Designing a Nanobody Against a DUF190 Protein

How can a binder grip a largely helical surface where charged, polar and oily side chains lie close together? Covering hydrocarbon is generally favorable, but burying a polar group costs energy unless new partners replace the water around it. This is the problem posed by our target, a DUF190 domain-containing protein from Gammaproteobacteria.

Target sequence: MKRETVSVVRIYLRESEHLLHRIEKLLREEGKVAGLTVLRAVEGFTGQGEKHSAFLLDLSLDLPLVIEFFDSPERVEQLLALLTAHFDLPHIITWSADRVSA

Starting nanobody: QVQLVESGGGLVQAGGSLRLSCAASGRSVSRYSMGWFRQAQGKEREFVATIGRFTGSTYYTNSVKGRFTISRDDATNTVYLQMNSLKPEDTAIYYCAAGFLAPGISYSSLESYAYWGQGTQVTVSS

In silico complex, binder last:
């Protein structure tokens, strides 16, 4: 049983076909991220902005998305530096975790 | 552009402690990976410690692990190096540095840091 410290990243953004695709491409091709997961939210808002919901008639537009990935803390620093050099991503959070593997 | 000024250096007996401060102005330290380097007489500048911009993860050169602690206070725009159990071989000019960690460039590489302070002398006597 092996435990290693990783940093987990979540990037909260609004759905945009071009933005999501561009982020995934950058992370895959230049960042060489091992993997990432995209979570589609049912509902969300930021601050005093308009509430965005999957229940509305225009469900596929402007929905909250979360891009999540993890790697060693040094790799995460490098990946976030890469991302923030190319995109304005004001809602990034990170936290420390243990990755457990056999 | 950020300006960095180190303080807290001085003469201390082996086994003693010092706390170095790096006061930043012009920009917030939270925009950078922040590091400490040192240069002993006749030697190349070497990595001591860094604290990551995004994760706050800390890294240390092996010879200081367990003895030195880097920290960052965004409210006062200051980075610290707490140095405990000092040894004569820790004698050097200590430099604060600010920069960006890029893919393929290590936190311990001088090339990762674009902004440097003037340095503060630490002398550890036997």
């Amino acid at each position: 049983m092996k435990r290693e410290t990783v940093s987990v990243v979540r990037i909260y953004l609004r759905e945009s076909e071009h933005l999501l695709h561009r982020i995934e491409k950058l992370l895959r091709e230049e960042g060489k991220v091992a993997g990432l997961t995209v979570l589609r939210a049912v509902e969300g808002f930021t601050g005093q902005g308009e509430k965005h919901s999957a229940f509305l008639l225009d469900l596929s537009l402007d929905l909250p998305l979360v891009i999540e990935f993890f790697d060693s803390p040094e790799r995460v620093e490098q990946l976030l530096a890469l991302l923030t050099a190319h995109f304005d991503l004001p809602h990034i959070i990170t936290w420390s975790a243990d990755r457990v593997s056999a | 552009q950020v300006q960095l000024v180190e303080s807290g250096g001085g003469l201390v007996q082996a086994g003693g402690s010092l706390r170095l401060s790096c006061a930043a102005s012009g920009r917030s330290v939270s925009r950078y990976s922040m590091g400490w380097f040192r240069q002993a007489q006749g030697k190349e500048r070497e990595f001591v410690a860094t604290i990551g911009r995004f994760t706050g993860s800390t890294y240390y050169t092996n010879s200081v692990k367990g003895r030195f602690t880097i920290s960052r206070d965004d409210a006062t725009n200051t980075v610290y190096l707490q140095m405990n159990s000092l040894k004569p071989e820790d004698t050097a000019i200590y430099y604060c540095a600010a920069g960006f960690l890029a893919p393929g460039i290590s936190y311990s590489s001088l090339e990762s840091y674009a902004y440097w302070g003037q340095g503060t002398q630490v002398t550890v006597s036997s």

All structures and effects described here come from computation, and none was measured in an experiment. Numbering runs sequentially along each chain and follows no antibody scheme. Target residues are always marked as such, and the rest belong to the nanobody, whose binding loops are CDR1, CDR2 and CDR3. Each trial alters the best design so far, called the template, and is compared with it.

Trial 1. What does P103I do in CDR3?

Result: The mutation is predicted to improve binding. Proline only grazes target Q78, whereas isoleucine rests against target G31, Q78 and L79. Its branched hydrocarbon probably reaches surface that the compact proline ring leaves uncovered. I103 enters the template.

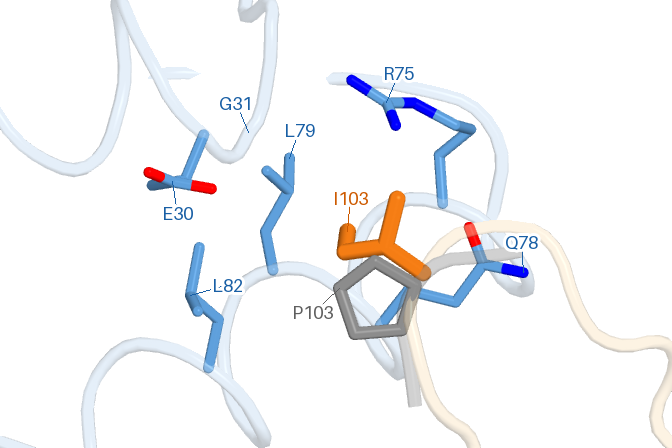
P103I near target G31, Q78 and L79, with the old side chain gray, the new one orange and target residues blue. The close-ups each come from a single predicted structure, whose polar contacts are dashed; the text counts only contacts that most of the models share.

Trial 2. What happens when G52L adds a side chain in CDR2?

Result: The variant outperforms the template in silico. Glycine hardly reaches target E77, while leucine lies against it, plausibly filling spare space. Elsewhere, S33 gains a hydrogen bond to target E77 and I103 reaches target L82, although T55 loses one of its hydrogen bonds to target E77 and Y59 loses its bond to the backbone of target E74. L52 is carried forward.

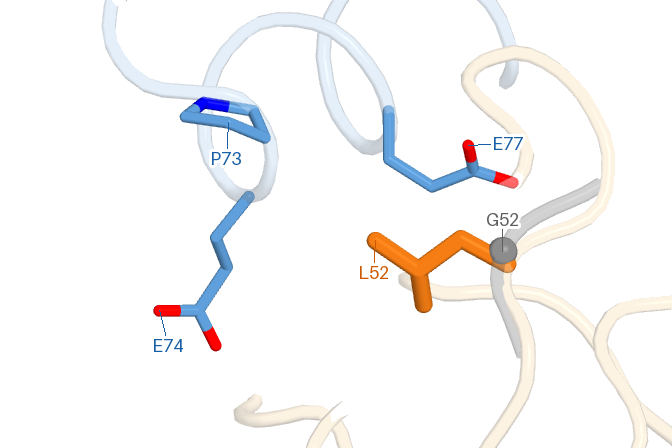
G52L beside target P73, E74 and E77.

Trial 3. What follows when F54G removes an aromatic ring from CDR2?

Result: The predicted effect is strongly negative. F54 lies across target E77, L80, A81 and T84, and its backbone hydrogen-bonds to target E77. With glycine, no reliable binding arrangement emerges, possibly because the broad contact is gone and the loop is more flexible. F54 stays.

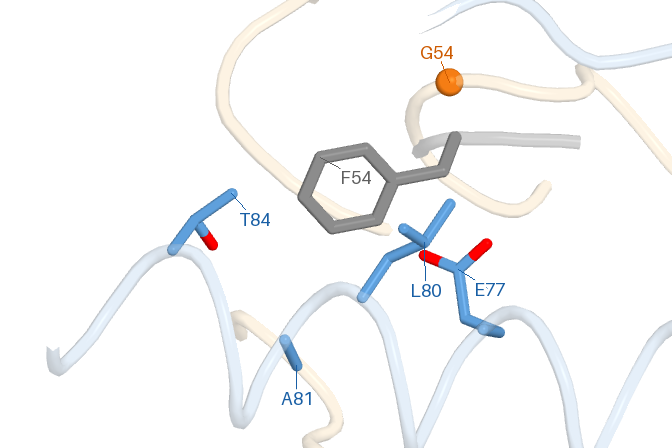
F54G overlaid on the template's pose, with target E77, L80, A81 and T84.

Trial 4. How does I105V, a small trim in CDR3, fare?

Result: The predicted effect is about neutral. Both residues make a backbone hydrogen bond to target Q78, which may explain why losing a side-chain carbon matters little. The template keeps I105.

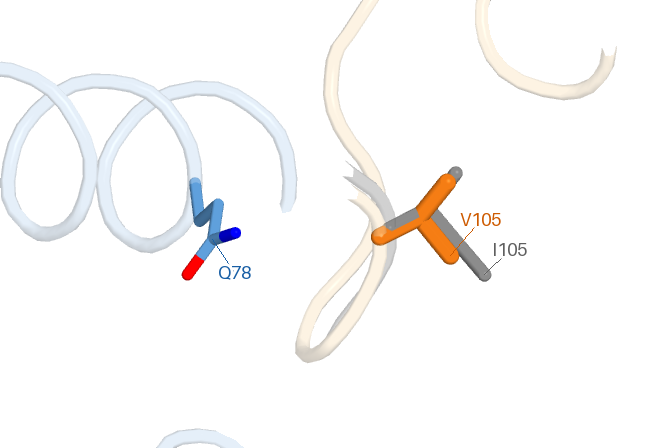
I105V next to target Q78.

Trial 5. What does F54L do by exchanging one hydrophobic side chain for another?

Result: It is expected to hurt binding greatly. The nanobody can no longer be placed with confidence. Since neither leucine nor glycine stands in for phenylalanine, the patch around target L80, A81 and T84 seems to favor the ring's size and flatness. The template is unchanged.

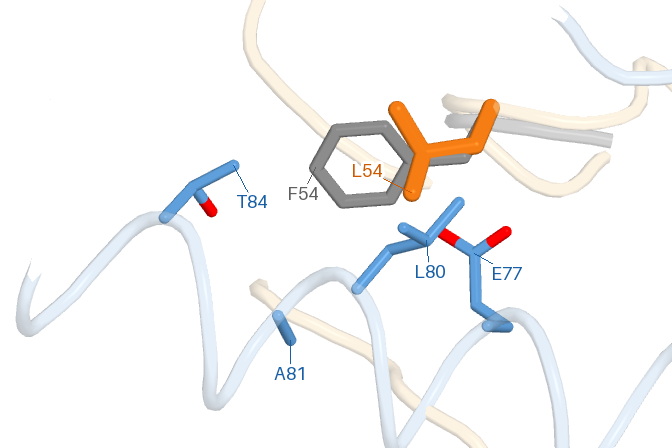
F54L overlaid on the template's pose, with target E77, L80, A81 and T84.

Trial 6. What is the effect of S106I in CDR3?

Result: The variant underperforms by a wide margin in silico. Serine hydrogen-bonds to target E74, while isoleucine has no hydroxyl and merely brushes it. L101 gains contact with target E74, but I103 loses target L82. A bulky nonpolar group probably suits this spot beside a carboxylate poorly, and S106 stays.

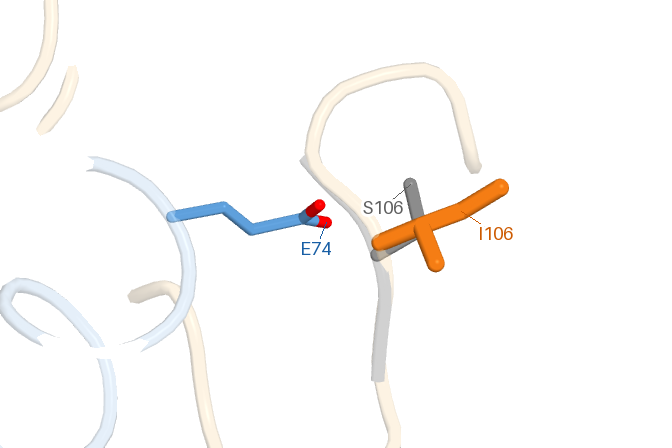
S106I next to target E74.

Trial 7. How do L52R and R53K in CDR2 combine with Y107G in CDR3?

Result: Together they are predicted to impair binding severely. In the template, L52 and the R53 backbone engage target E77, while Y107 lies against target E74 and makes a backbone hydrogen bond to it. The variant has no dependable pose, and the loss cannot be assigned to one mutation. None is kept.

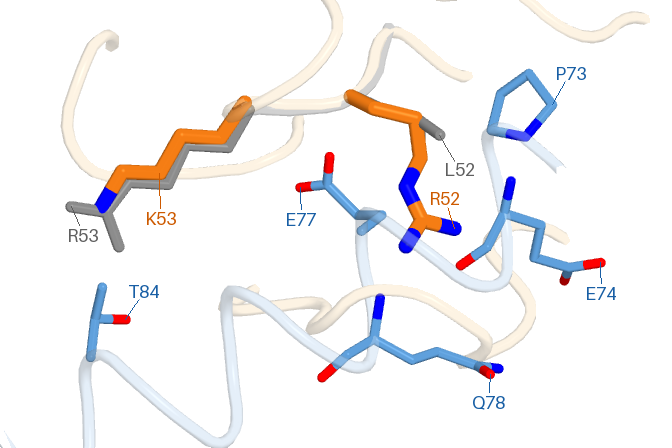
L52R and R53K overlaid on the template's pose, near target P73, E74, E77, Q78 and T84.

Trial 8. What happens when L52I swaps leucine for its isomer?

Result: The predicted effect is sharply negative. Leucine's contact with target E77 gives way to an uncertain placement of the whole binder. Isoleucine is the same size but branches nearer the backbone, so shape may matter here. L52 remains.

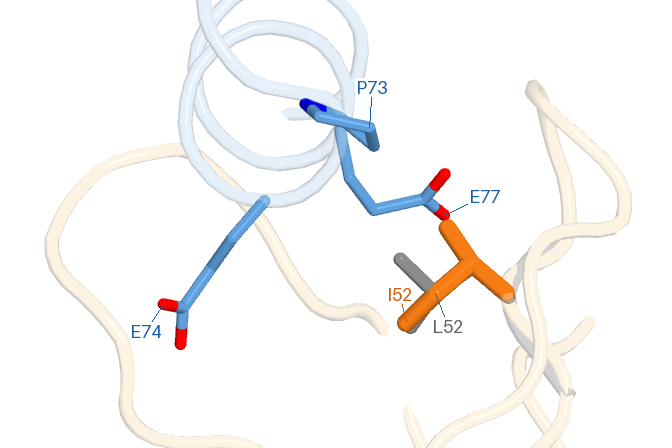
L52I overlaid on the template's pose, with target P73, E74 and E77.

Trial 9. What does an acid do at that position, in L52D?

Result: This mutation is expected to hurt badly and is set aside. No trustworthy complex is obtained. Aspartate would put a negative charge where leucine meets target E77, making repulsion a plausible contributor.

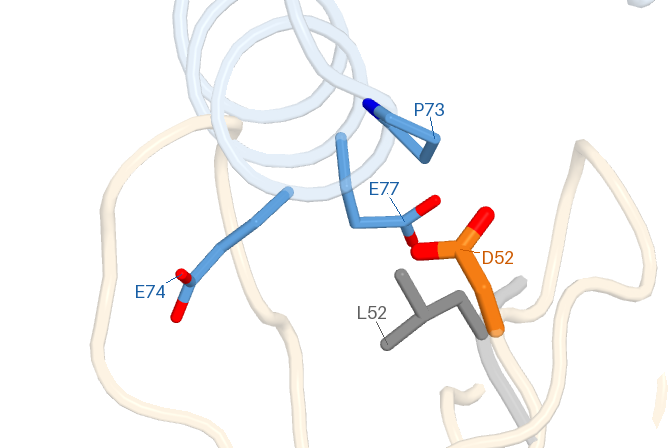
L52D overlaid on the template's pose, with target P73, E74 and E77.

Trial 10. How does the smaller hydrocarbon of L52V compare?

Result: It greatly underperforms leucine in silico, so L52 stays. Its contacts cannot be modelled reliably. Short reach toward target E77 is an incomplete explanation, because even glycine supports a defined pose. Valine shares isoleucine's early branch, which may crowd its surroundings.

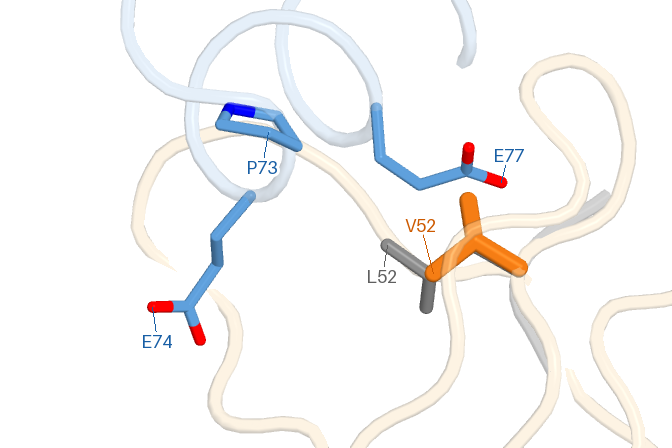
L52V overlaid on the template's pose, with target P73, E74 and E77.

Trial 11. What comes of I103G in CDR3?

Result: The mutation is predicted to impair binding heavily. It removes the side chain that covers target G31, Q78, L79 and L82, and the binder's position becomes uncertain. Proline allows a pose with little contact, so glycine's flexibility may add to the damage. I103 is retained.

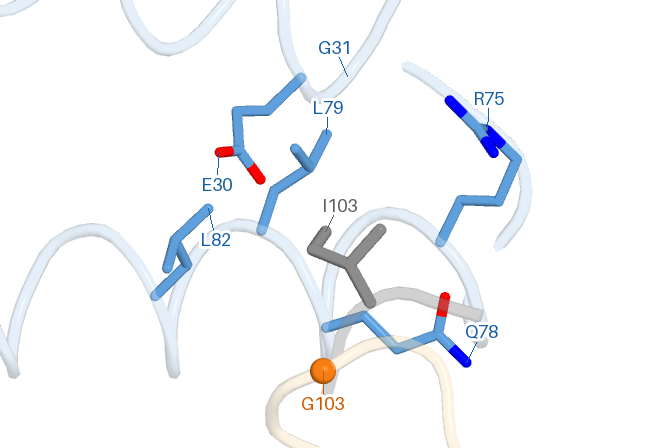
I103G near target G31, Q78, L79 and L82.

Trial 12. What do L52H, Y59D and S106H do across CDR2 and CDR3?

Result: Their joint predicted effect is very negative, and all are dropped. They replace the leucine against target E77, a tyrosine skimming target P73 and E74, and the serine bonded to target E74. With no credible pose, and none of these mutations tested alone, the cause is unresolved.

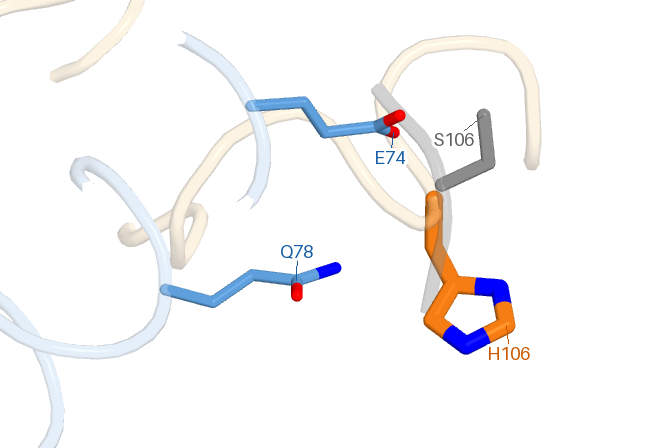
S106H overlaid on the template's pose, with target E74 and Q78.

Trial 13. What happens when G104R brings a positive charge into CDR3?

Result: It is expected to hurt a great deal. Glycine makes only glancing contact with target Q78, and the arginine variant finds no convincing placement. Despite the nearby target acids, the loop may need glycine's small size or backbone freedom. G104 stays.

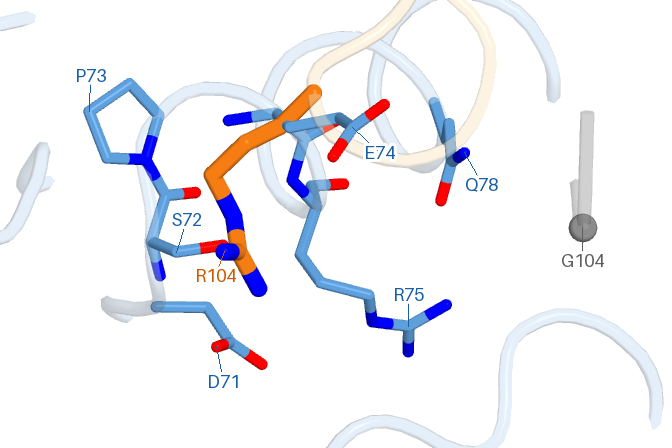
G104R overlaid on the template's pose, near target D71, E74, R75 and Q78.

Trial 14. How does a change of ring, Y107H, affect CDR3?

Result: The variant roughly matches the template in silico. Histidine preserves the packing and backbone hydrogen bond with target E74 and adds a side-chain bond. Y59 gains a bond to that target residue's backbone and L101 settles against it, but S106 loses its bond there. These changes may offset one another, and Y107 is kept.

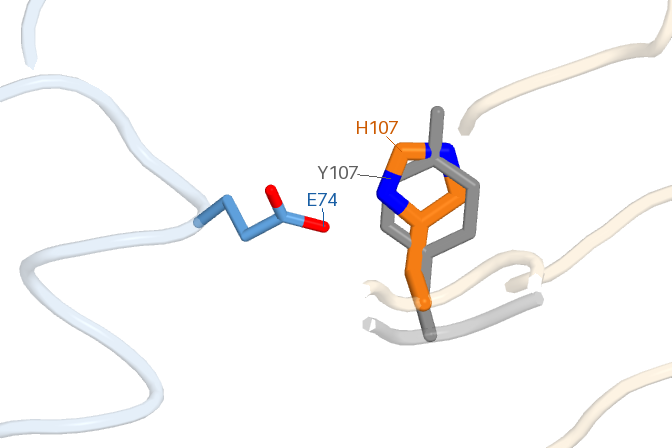
Y107H next to target E74.

Trial 15. What does S33N do in CDR1?

Result: The predicted effect is negative. Serine hydrogen-bonds to target E77, whereas asparagine only leans against it. The larger amide apparently lacks the geometry to make that bond, and it is not adopted.

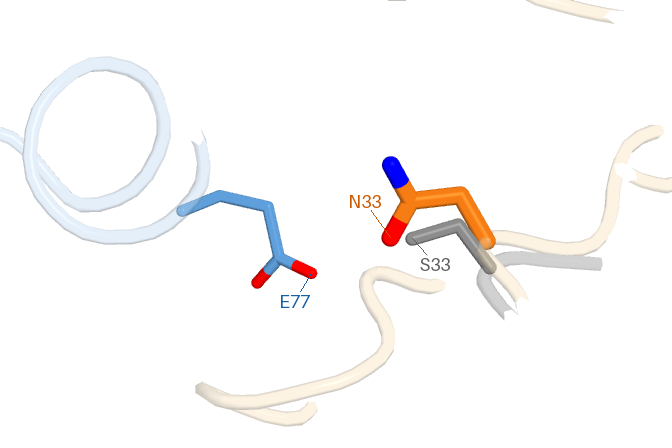
S33N beside target E77.

Trial 16. What follows from combining F54L in CDR2 with S106T and Y107W in CDR3?

Result: The combination underperforms severely in silico and is discarded. It alters the ring over target L80, A81 and T84 and two partners of target E74, leaving no reliable pose. F54L is very damaging alone and could suffice, so little can be inferred about the other two.

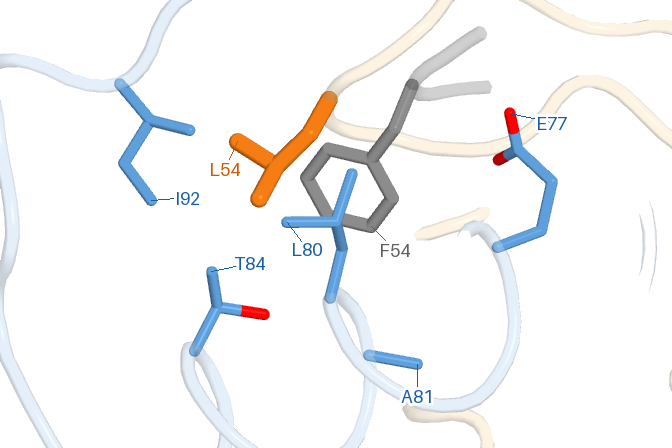
F54L near target E77, L80, A81 and T84.

Trial 17. What follows from combining S28G and S33L in CDR1 with F100T in CDR3?

Result: This set is expected to help binding. Position 28 has no stable target contact before or after. L33 gives up serine's hydrogen bond and just grazes target E77, while T100 lightly touches target A81 where phenylalanine had no lasting contact. L52 gains target P73, but T55 loses its backbone bond to target E77 and S106 its bond to target E74. These contacts do not readily explain the gain, and no single mutation can be credited. All three join the template.

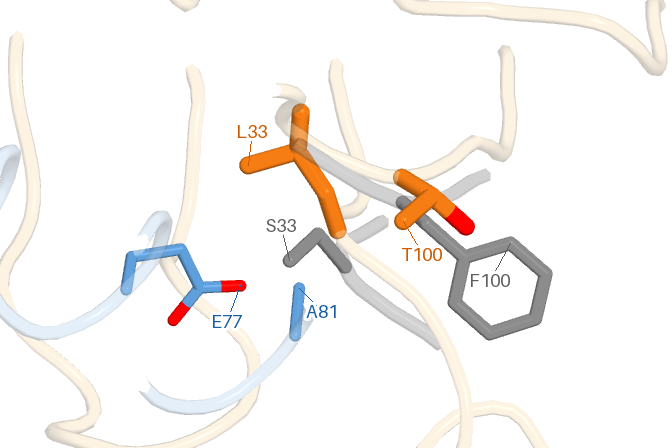
S33L and F100T with target E77 and A81.

Trial 18. What does the longer polar side chain of T55Q do in CDR2?

Result: It is predicted to impair binding. Glutamine keeps threonine's contact with target V76 and adds hydrogen bonds to target S7, target E77 and the backbone of target P73. However, L52 and S57 both lose their packing against target P73. The new bonds, which must compete with water, may not repay that loss. T55 stays.

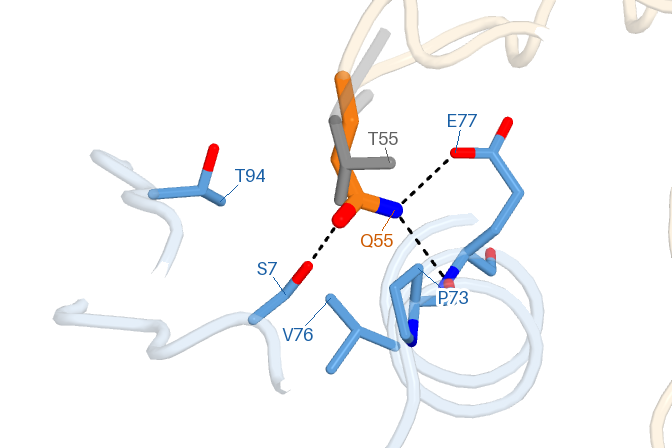
T55Q among target S7, P73, V76, E77 and T94.

The best design overall comes from trial 17 and carries S28G, S33L, G52L, F100T and P103I. It far outperforms the starting nanobody in silico, and its interface is predicted with moderate confidence.

Final nanobody: QVQLVESGGGLVQAGGSLRLSCAASGRGVSRYLMGWFRQAQGKEREFVATILRFTGSTYYTNSVKGRFTISRDDATNTVYLQMNSLKPEDTAIYYCAAGTLAIGISYSSLESYAYWGQGTQVTVSS

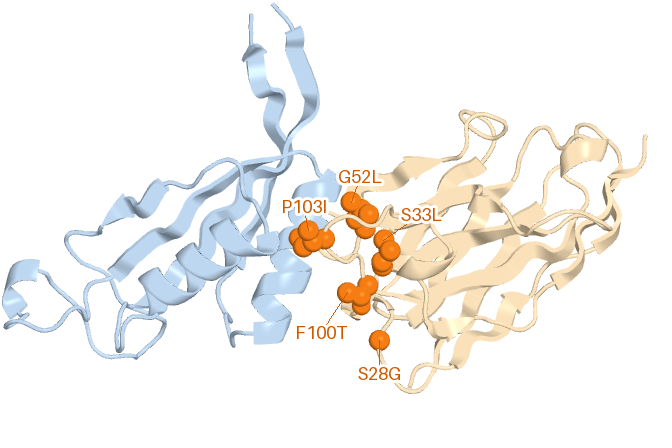
The final complex, with the target pale blue, the binder pale orange and side chains that differ from the start shown as orange spheres.

What does this target want from a binder? The predictions favor well-fitted hydrophobic side chains in CDR2 and CDR3: leucine at 52 against target P73 and E77, phenylalanine at 54 across target E77, L80, A81 and T84, and isoleucine at 103 over target G31, Q78, L79 and L82. T55, S57 and L101 extend this packing. Backbone hydrogen bonds serve the polar residues, linking R53 and F54 to target E77, A102 and I105 to target Q78, and Y107 to target E74. Valine at 105 and histidine at 107 appear tolerated.

The predictions disfavor early branching or an acid at 52, shrinking F54, glycine at 103, arginine at 104, isoleucine at 106 and, less strongly, asparagine at 33 and glutamine at 55. They suggest protecting the close packing first, since extra side-chain hydrogen bonds do not by themselves ensure better predicted binding.